Biochemist: The target is an RPA43 OB domain-containing protein from Triparma, possibly just one domain of it. Its site consists mainly of strands and loops, with a helix alongside.

The target sequence is: MQPDQGIKQMTNSEVSPFFSQSLVYLISLPPSALADPKGAIISSLHTNVLKYDPRVSGVLISFKDISFAKDKCVGTIMNEQAWINFKVECTGTIFVPKVGQSLTGTVNKCTSGHIGLLAYGFFNASIPESSLRGNGNMGFSEGGEGEEEGEWKSEDGEVIKVGSNVNLVIKKIHHLEGVVSIEGELVR

The starting design, a 68-residue minibinder, is: MSKKKFKKIKVLLRQMPTVAEMLIPNLKLVYKEDKDKSDEELKKSITEVLETHEIYFEKIFNKIIKVL

The two are predicted to dock like this:
């Protein structure tokens, strides 16, 4: 029933979680935007940045190779004005994290039970105490007087605290209402 | 500005290198997919990626403004 664990998930940690995907959007522009339709289309695409797109099961990161044409469908009327629909084609970069992949993030919460971090500044991730004590071989120290957060410290003198950049290997991924939440193990 | 606010701002600024590092795998994808493009076509594709990534730095700066 289990996959072959003898190969180990190390090959997964070397695979990038970023992929290219062809995307198609239907974007409606008001008449006032038609003076610069390309600029308005790009601005509309940019509103999807960092949003989960269920069509590709990933988070939209960037767009390139943008092309568009008026759609043959009937225009939309809003505020007593006809809006023009455009079929927009592009290549999107998507973020599709998977168990076994490595990520880098900045610690923003440091407690005895876990560290919390943002991978690439935007993706919620955590490393539990069990990984910090086990794989990380670290112990927790409470913050001194005037400090809100403590720190995790190894015998080698490595310190992890709020503001530290750390690497993790993804162990669990949670999707809730379009928000990706990652649990990982510390990478030394 | 209080010490507490300044500490929050420092943490936000420390995210900038990891935000910038997100560009590396993205540009590798561009290189892989677009290796047969002309120099002008490649410049356009990279420019479009970079224009999207400007949003990430804007978001960090806006978070800093909200701390104030």

Structural biologist: All structures here are computed, and every verdict on binding is a prediction from a modeled interface, not a measurement. Each trial makes one substitution in the parent sequence, the best design so far.

Biochemist: The first trial is Asn26Asp, in the binder's first helix. Asn26 hydrogen-bonds to target Ser62 and Thr93. Is the result a worse binder than the parent sequence?

Structural biologist: No, it is predicted to bind better, and Asp26 carries forward. Both hydrogen bonds remain, and a carboxylate may accept them more strongly from these hydroxyls. Binder Met22 also gains contact with target Phe122.

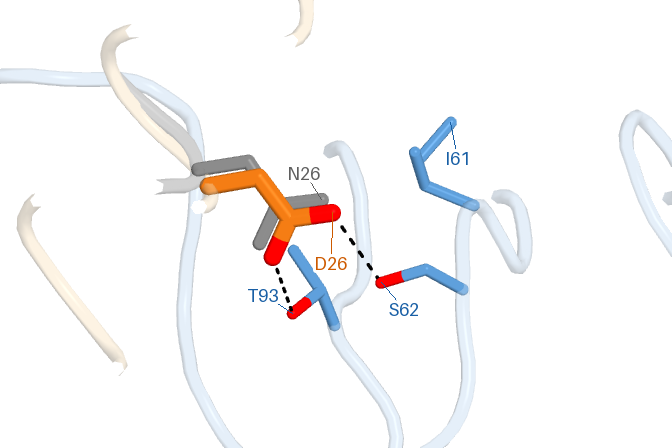
Asn26Asp beside target Ile61, Ser62 and Thr93, with the old side chain gray, the new one orange and target residues blue. Only one of the repeated predictions is pictured each time, with dashes for its possible hydrogen bonds; only those that persist from model to model count as bonds in the text.

Biochemist: Ser45, in the second helix, touches target Lys64 and hydrogen-bonds to Asp65. Does Ser45Arg damage the interface?

Structural biologist: Yes, predicted binding suffers. Arginine forms a salt bridge with Asp65 but brings positive charge near Lys64, which loses its salt bridge to binder Asp34. That trade probably explains the decline.

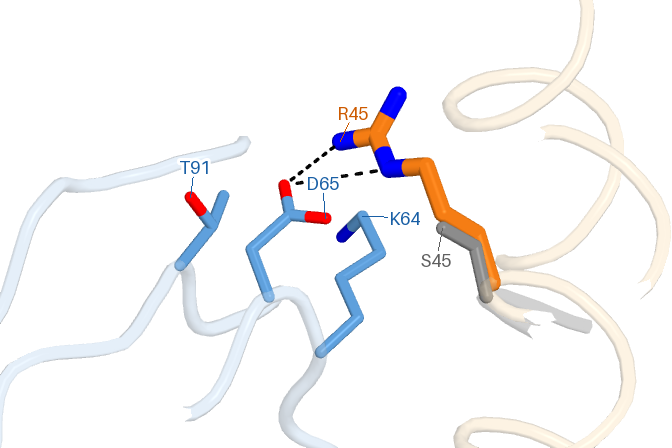
Ser45Arg with target Lys64, Asp65 and Thr91.

Biochemist: Glu33, late in the first helix, only grazes target Ser20 and Lys64. How does Glu33Leu stack up against the parent sequence?

Structural biologist: Far behind in the prediction, with no reliable placement on the target. Leucine may suit these polar neighbors poorly, though such light contacts hardly explain so large a drop.

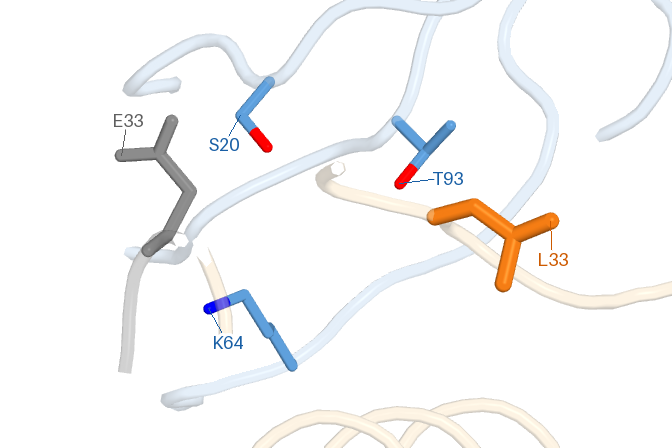
Glu33Leu laid onto the earlier design's pose, near target Ser20, Lys64 and Thr93.

Biochemist: Ile55, in the second helix, rests against target His46. Does Ile55Lys make a worse binder?

Structural biologist: No, predicted binding is about the same, so the parent sequence stays. Lysine still touches His46, perhaps because its hydrocarbon stem can stand in for isoleucine.

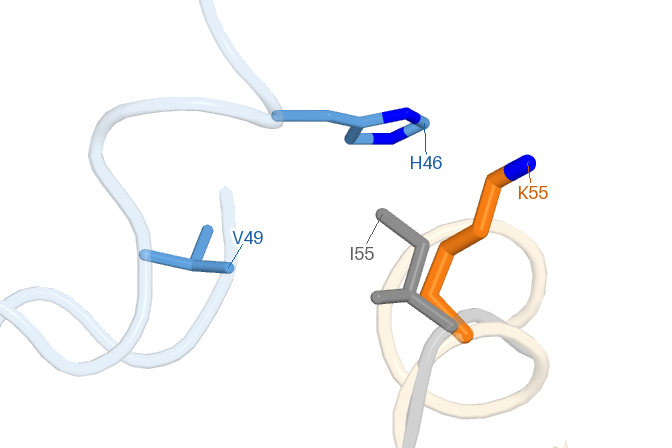
Ile55Lys beside target His46 and Val49.

Biochemist: Thr18, in the first helix, brushes target Thr106, Tyr120 and Gly121. Does Thr18Gly harm the interface?

Structural biologist: No, it likely benefits binding, and Gly18 joins the parent sequence. Glycine itself makes little contact, but binder Gln15 now reaches target Leu118, and Met22 reaches Phe123. Removing the side chain may let the helix settle closer.

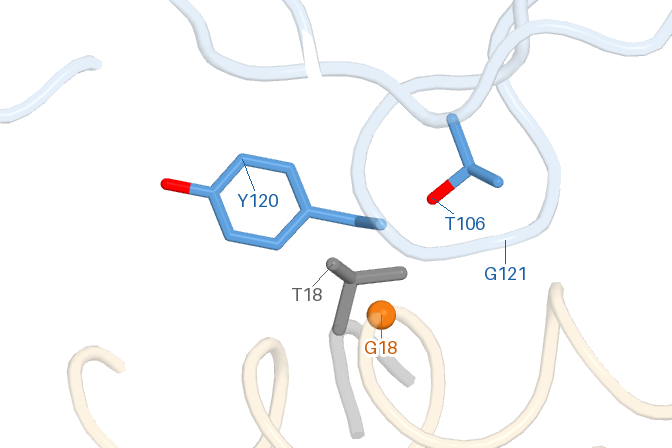
Thr18Gly near target Thr106, Tyr120 and Gly121.

Biochemist: Lys8, early in that helix, has no persistent target contact. How does Lys8Glu compare?

Structural biologist: Roughly level in the prediction, and it is not kept. Glutamate finds no steady partner either, so the charge here seems to matter little.

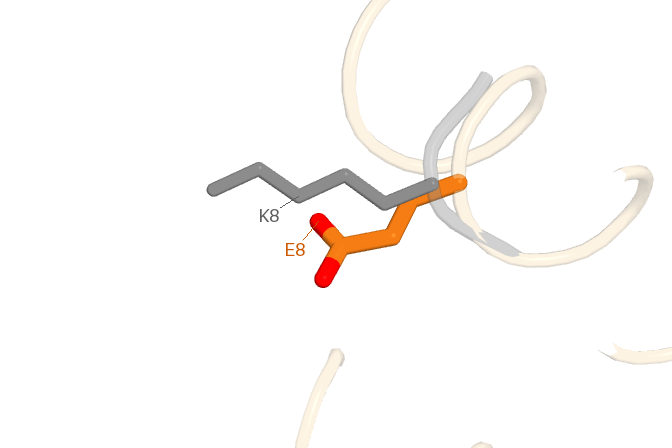
Lys8Glu, with no target residue close enough to draw.

Biochemist: The binder's Val49, in the second helix, lies against target Lys64. Is the binder worse after Val49Ile?

Structural biologist: Yes, it is predicted to bind far worse. The Lys64 contact survives, but binder Met22 loses target Phe122, and Thr52 loses its packing against target His46. Extra bulk on a rigid, beta-branched side chain may nudge the binder out of position.

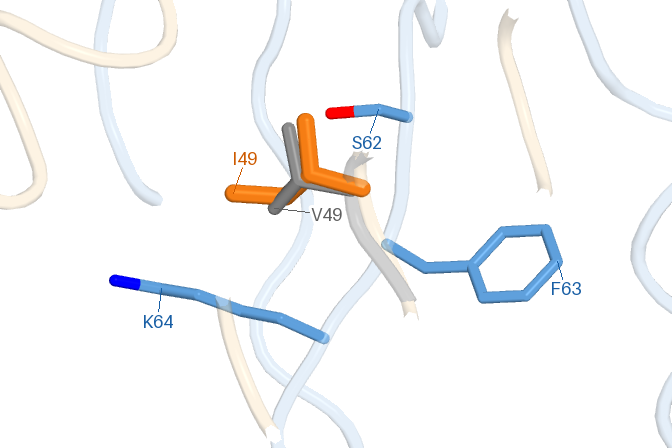
Val49Ile beside target Ser62, Phe63 and Lys64.

Biochemist: Tyr56, also in the second helix, nestles against target Val49, Leu50, Ile61 and Phe122, and hydrogen-bonds to the Ile61 backbone. Does Tyr56Leu damage the interface?

Structural biologist: Yes, predicted binding suffers badly. Leucine keeps only target Val49 and Leu50. It is hydrophobic, but seems too short to span the patch, and it has no hydroxyl for the hydrogen bond.

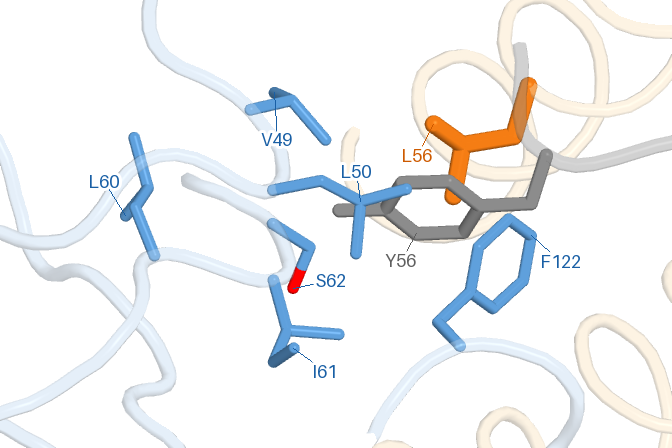
Tyr56Leu among target Val49, Leu50, Ile61 and Phe122.

Biochemist: One turn earlier, Thr52 touches target His46 and Ser62 and hydrogen-bonds to the histidine. Where does Thr52Val stand?

Structural biologist: About even in predicted binding, so threonine stays. The similarly shaped valine gives up His46 and sits against target Val49, Ser62 and Phe63. That packing may offset the missing hydrogen bond.

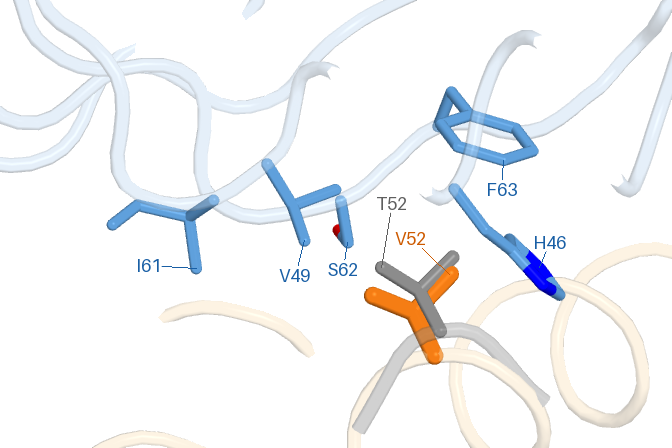
Thr52Val near target His46, Val49, Ser62 and Phe63.

Biochemist: Back to Tyr56, with its hydrophobic contacts and its bond to the target backbone. Does Tyr56Arg make a worse binder?

Structural biologist: Yes, far worse by prediction. Arginine keeps the hydrogen bond and touches target Leu50 and Ile61, but misses Val49 and Phe122. The bond alone appears insufficient. Both replacements lose Phe122, suggesting that the ring's broad hydrophobic face matters.

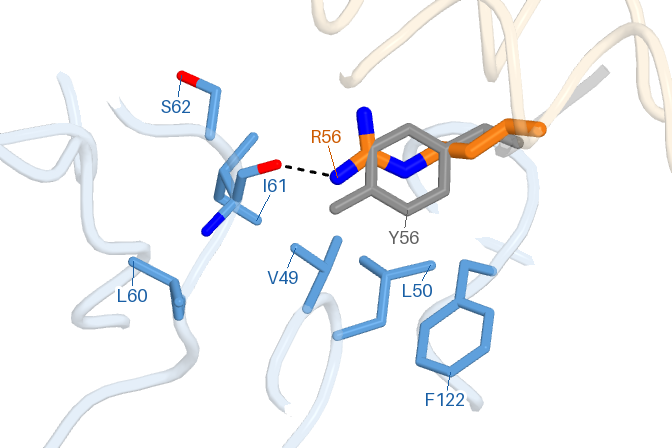
Tyr56Arg among target Val49, Leu50, Ile61 and Phe122.

Biochemist: Glu51, in the second helix, makes only glancing contact with target His46. Does Glu51Leu hurt the interface?

Structural biologist: Yes, predicted binding suffers severely, and no convincing bound arrangement emerges. The contacts don't explain why.

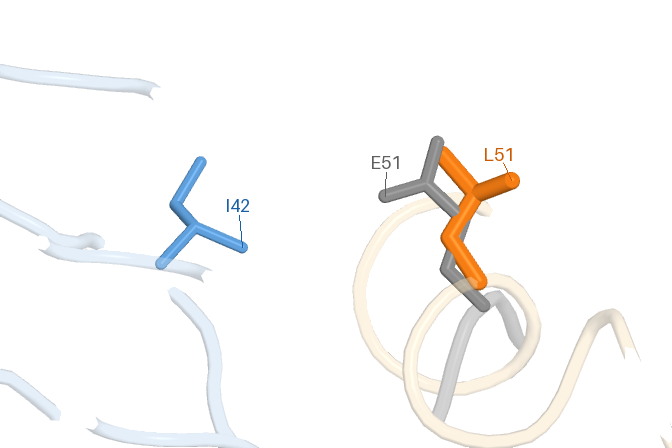
Glu51Leu near target Ile42.

Biochemist: Lys37, in the loop between the helices, forms a salt bridge with target Asp65 and sits near the like-charged Lys64. How does Lys37Arg stack up?

Structural biologist: Roughly level in the model, so lysine remains. Arginine keeps the bridge and avoids Lys64, yet either positive side chain seems adequate.

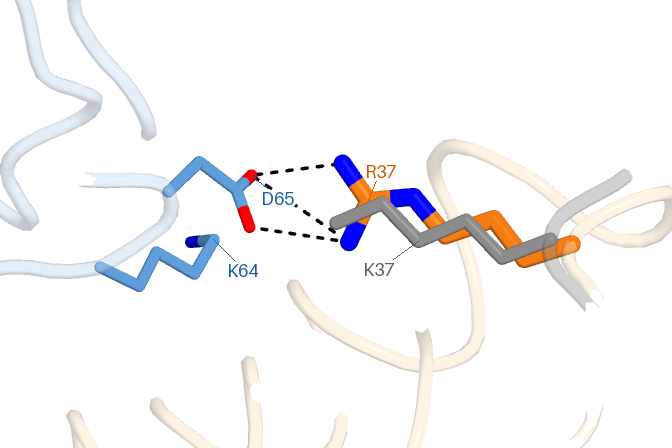
Lys37Arg beside target Lys64 and Asp65.

Biochemist: His53, in the second helix, skims target Ile61 and Ser62. Is the binder worse after His53Tyr?

Structural biologist: No, it is expected to bind about the same, and the substitution is left behind. Tyrosine's contacts are just as faint. Elsewhere, binder Arg14 gains target contacts while Met22 and Lys59 lose target Phe122, changes that may cancel.

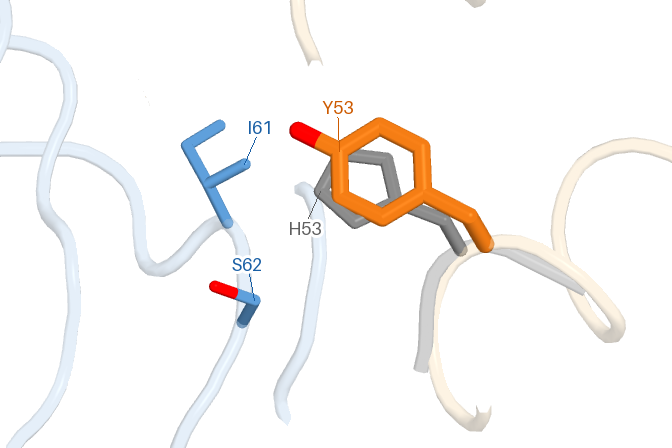
His53Tyr near target Ile61 and Ser62.

Biochemist: Asp26 still hydrogen-bonds to target Ser62 and Thr93. Does Asp26Glu damage the interface?

Structural biologist: Yes, predicted binding falls steeply, with no dependable pose. The charge is unchanged, so length is the likely problem. Asparagine and aspartate both fit, whereas one more methylene may overshoot the hydroxyls.

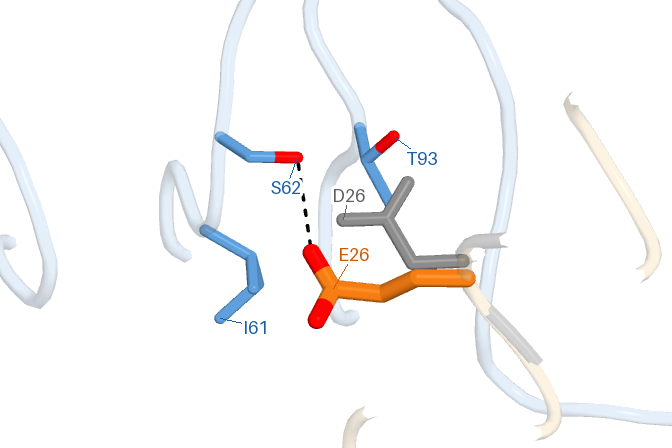
Asp26Glu beside target Ile61, Ser62 and Thr93.

Biochemist: Lys28, in the first helix, has no lasting contact with the target. How does Lys28Asn fare against the parent sequence?

Structural biologist: Far behind, as predicted binding goes. Asparagine has no steady contact either, but the helix's contacts rearrange: Gln15, Val19 and Met22 lose target Leu118, Phe122 and Tyr120, respectively, while other contacts form. Asparagine's poor helix propensity could be responsible.

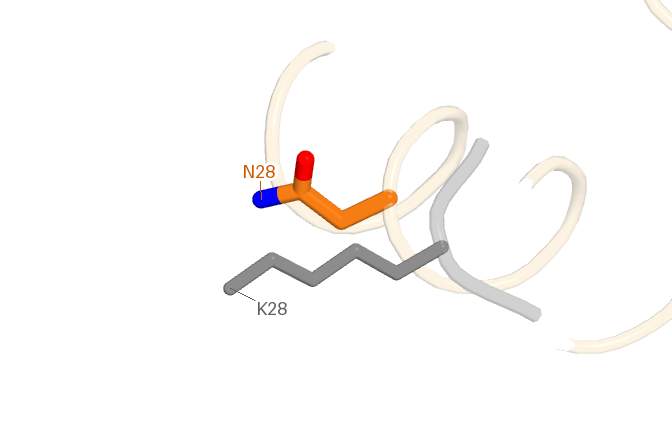
Lys28Asn, with no target residue within drawing range.

Biochemist: Pro25, within the first helix, leans on target Phe18. Does Pro25Ala make a worse binder?

Structural biologist: No, it is predicted to bind better, and Ala25 enters the parent sequence. It keeps Phe18 and adds no contacts. Alanine restores the backbone hydrogen-bond donor that proline lacks, which may steady the helix beside Asp26.

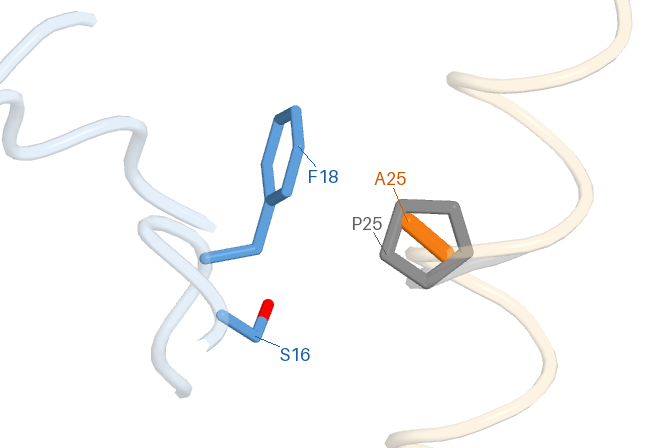
Pro25Ala near target Ser16 and Phe18.

Biochemist: The binder's Val49 still lies against target Lys64. Does Val49Leu harm the interface?

Structural biologist: No, binding likely holds, though valine stays. Leucine retains Lys64, while binder Glu48 and Thr52 gain hydrogen bonds to the target backbone. Leucine is as large as isoleucine but branches farther out, so shape may matter more than size, although the parent sequence has also changed since that trial.

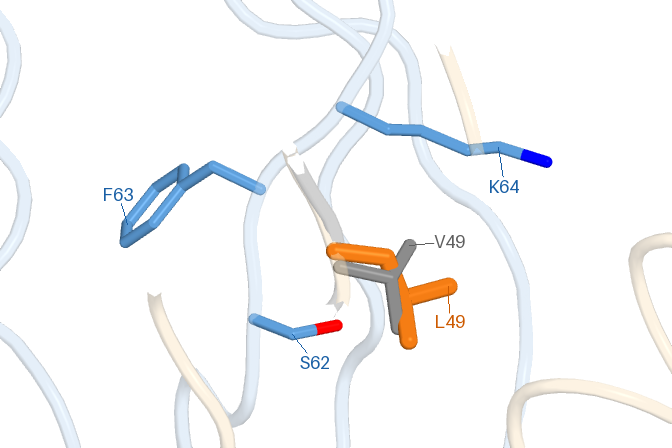
Val49Leu beside target Ser62, Phe63 and Lys64.

Biochemist: Val11, in the first helix, touches target Val162. How does Val11Gly compare?

Structural biologist: Roughly level in the prediction, and it is not adopted. The contact disappears, and binder Gln15 shifts its backbone hydrogen bond from target Thr106 to Gly121. This peripheral packing seems dispensable.

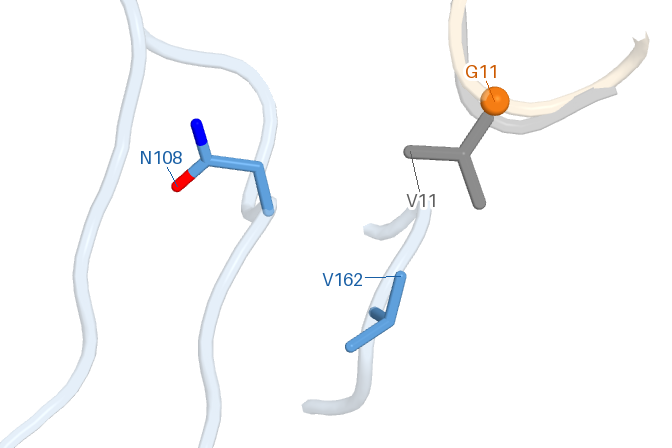
Val11Gly near target Asn108 and Val162.

Biochemist: Which design is best overall?

Structural biologist: The one combining Asn26Asp, Thr18Gly and Pro25Ala, all in the first helix. Its modeled interface is confident, and it is predicted to bind far better than the start.

Its sequence is: MSKKKFKKIKVLLRQMPGVAEMLIADLKLVYKEDKDKSDEELKKSITEVLETHEIYFEKIFNKIIKVL

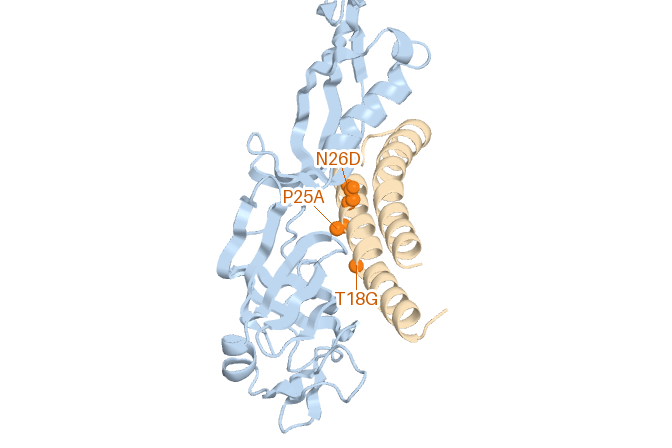
The final complex, with the target pale blue, the binder pale orange and side chains that differ from the start shown as orange spheres.

Biochemist: So what does this target want from a binder?

Structural biologist: The predictions favor hydrophobic coverage with short, well-placed polar groups. Binder Tyr56 spans target Val49, Leu50, Ile61 and Phe122, and both leucine and arginine fall far short there. Met22 covers the adjoining aromatic residues, though no trial changes it. Position 26 favors aspartate against target Ser62 and Thr93, position 18 glycine over threonine, and position 25 alanine over proline.

Near target Lys64 and Asp65, the models favor keeping binder Ser45, with valine or leucine at 49 and either lysine or arginine at 37. Binder positions 8, 11, 52, 53 and 55 tolerate the substitutions tried.

The predictions argue against glutamate at 26, arginine at 45 and isoleucine at 49. They also favor retaining binder Lys28, Glu33 and Glu51: a residue with little direct target contact is not necessarily free to change.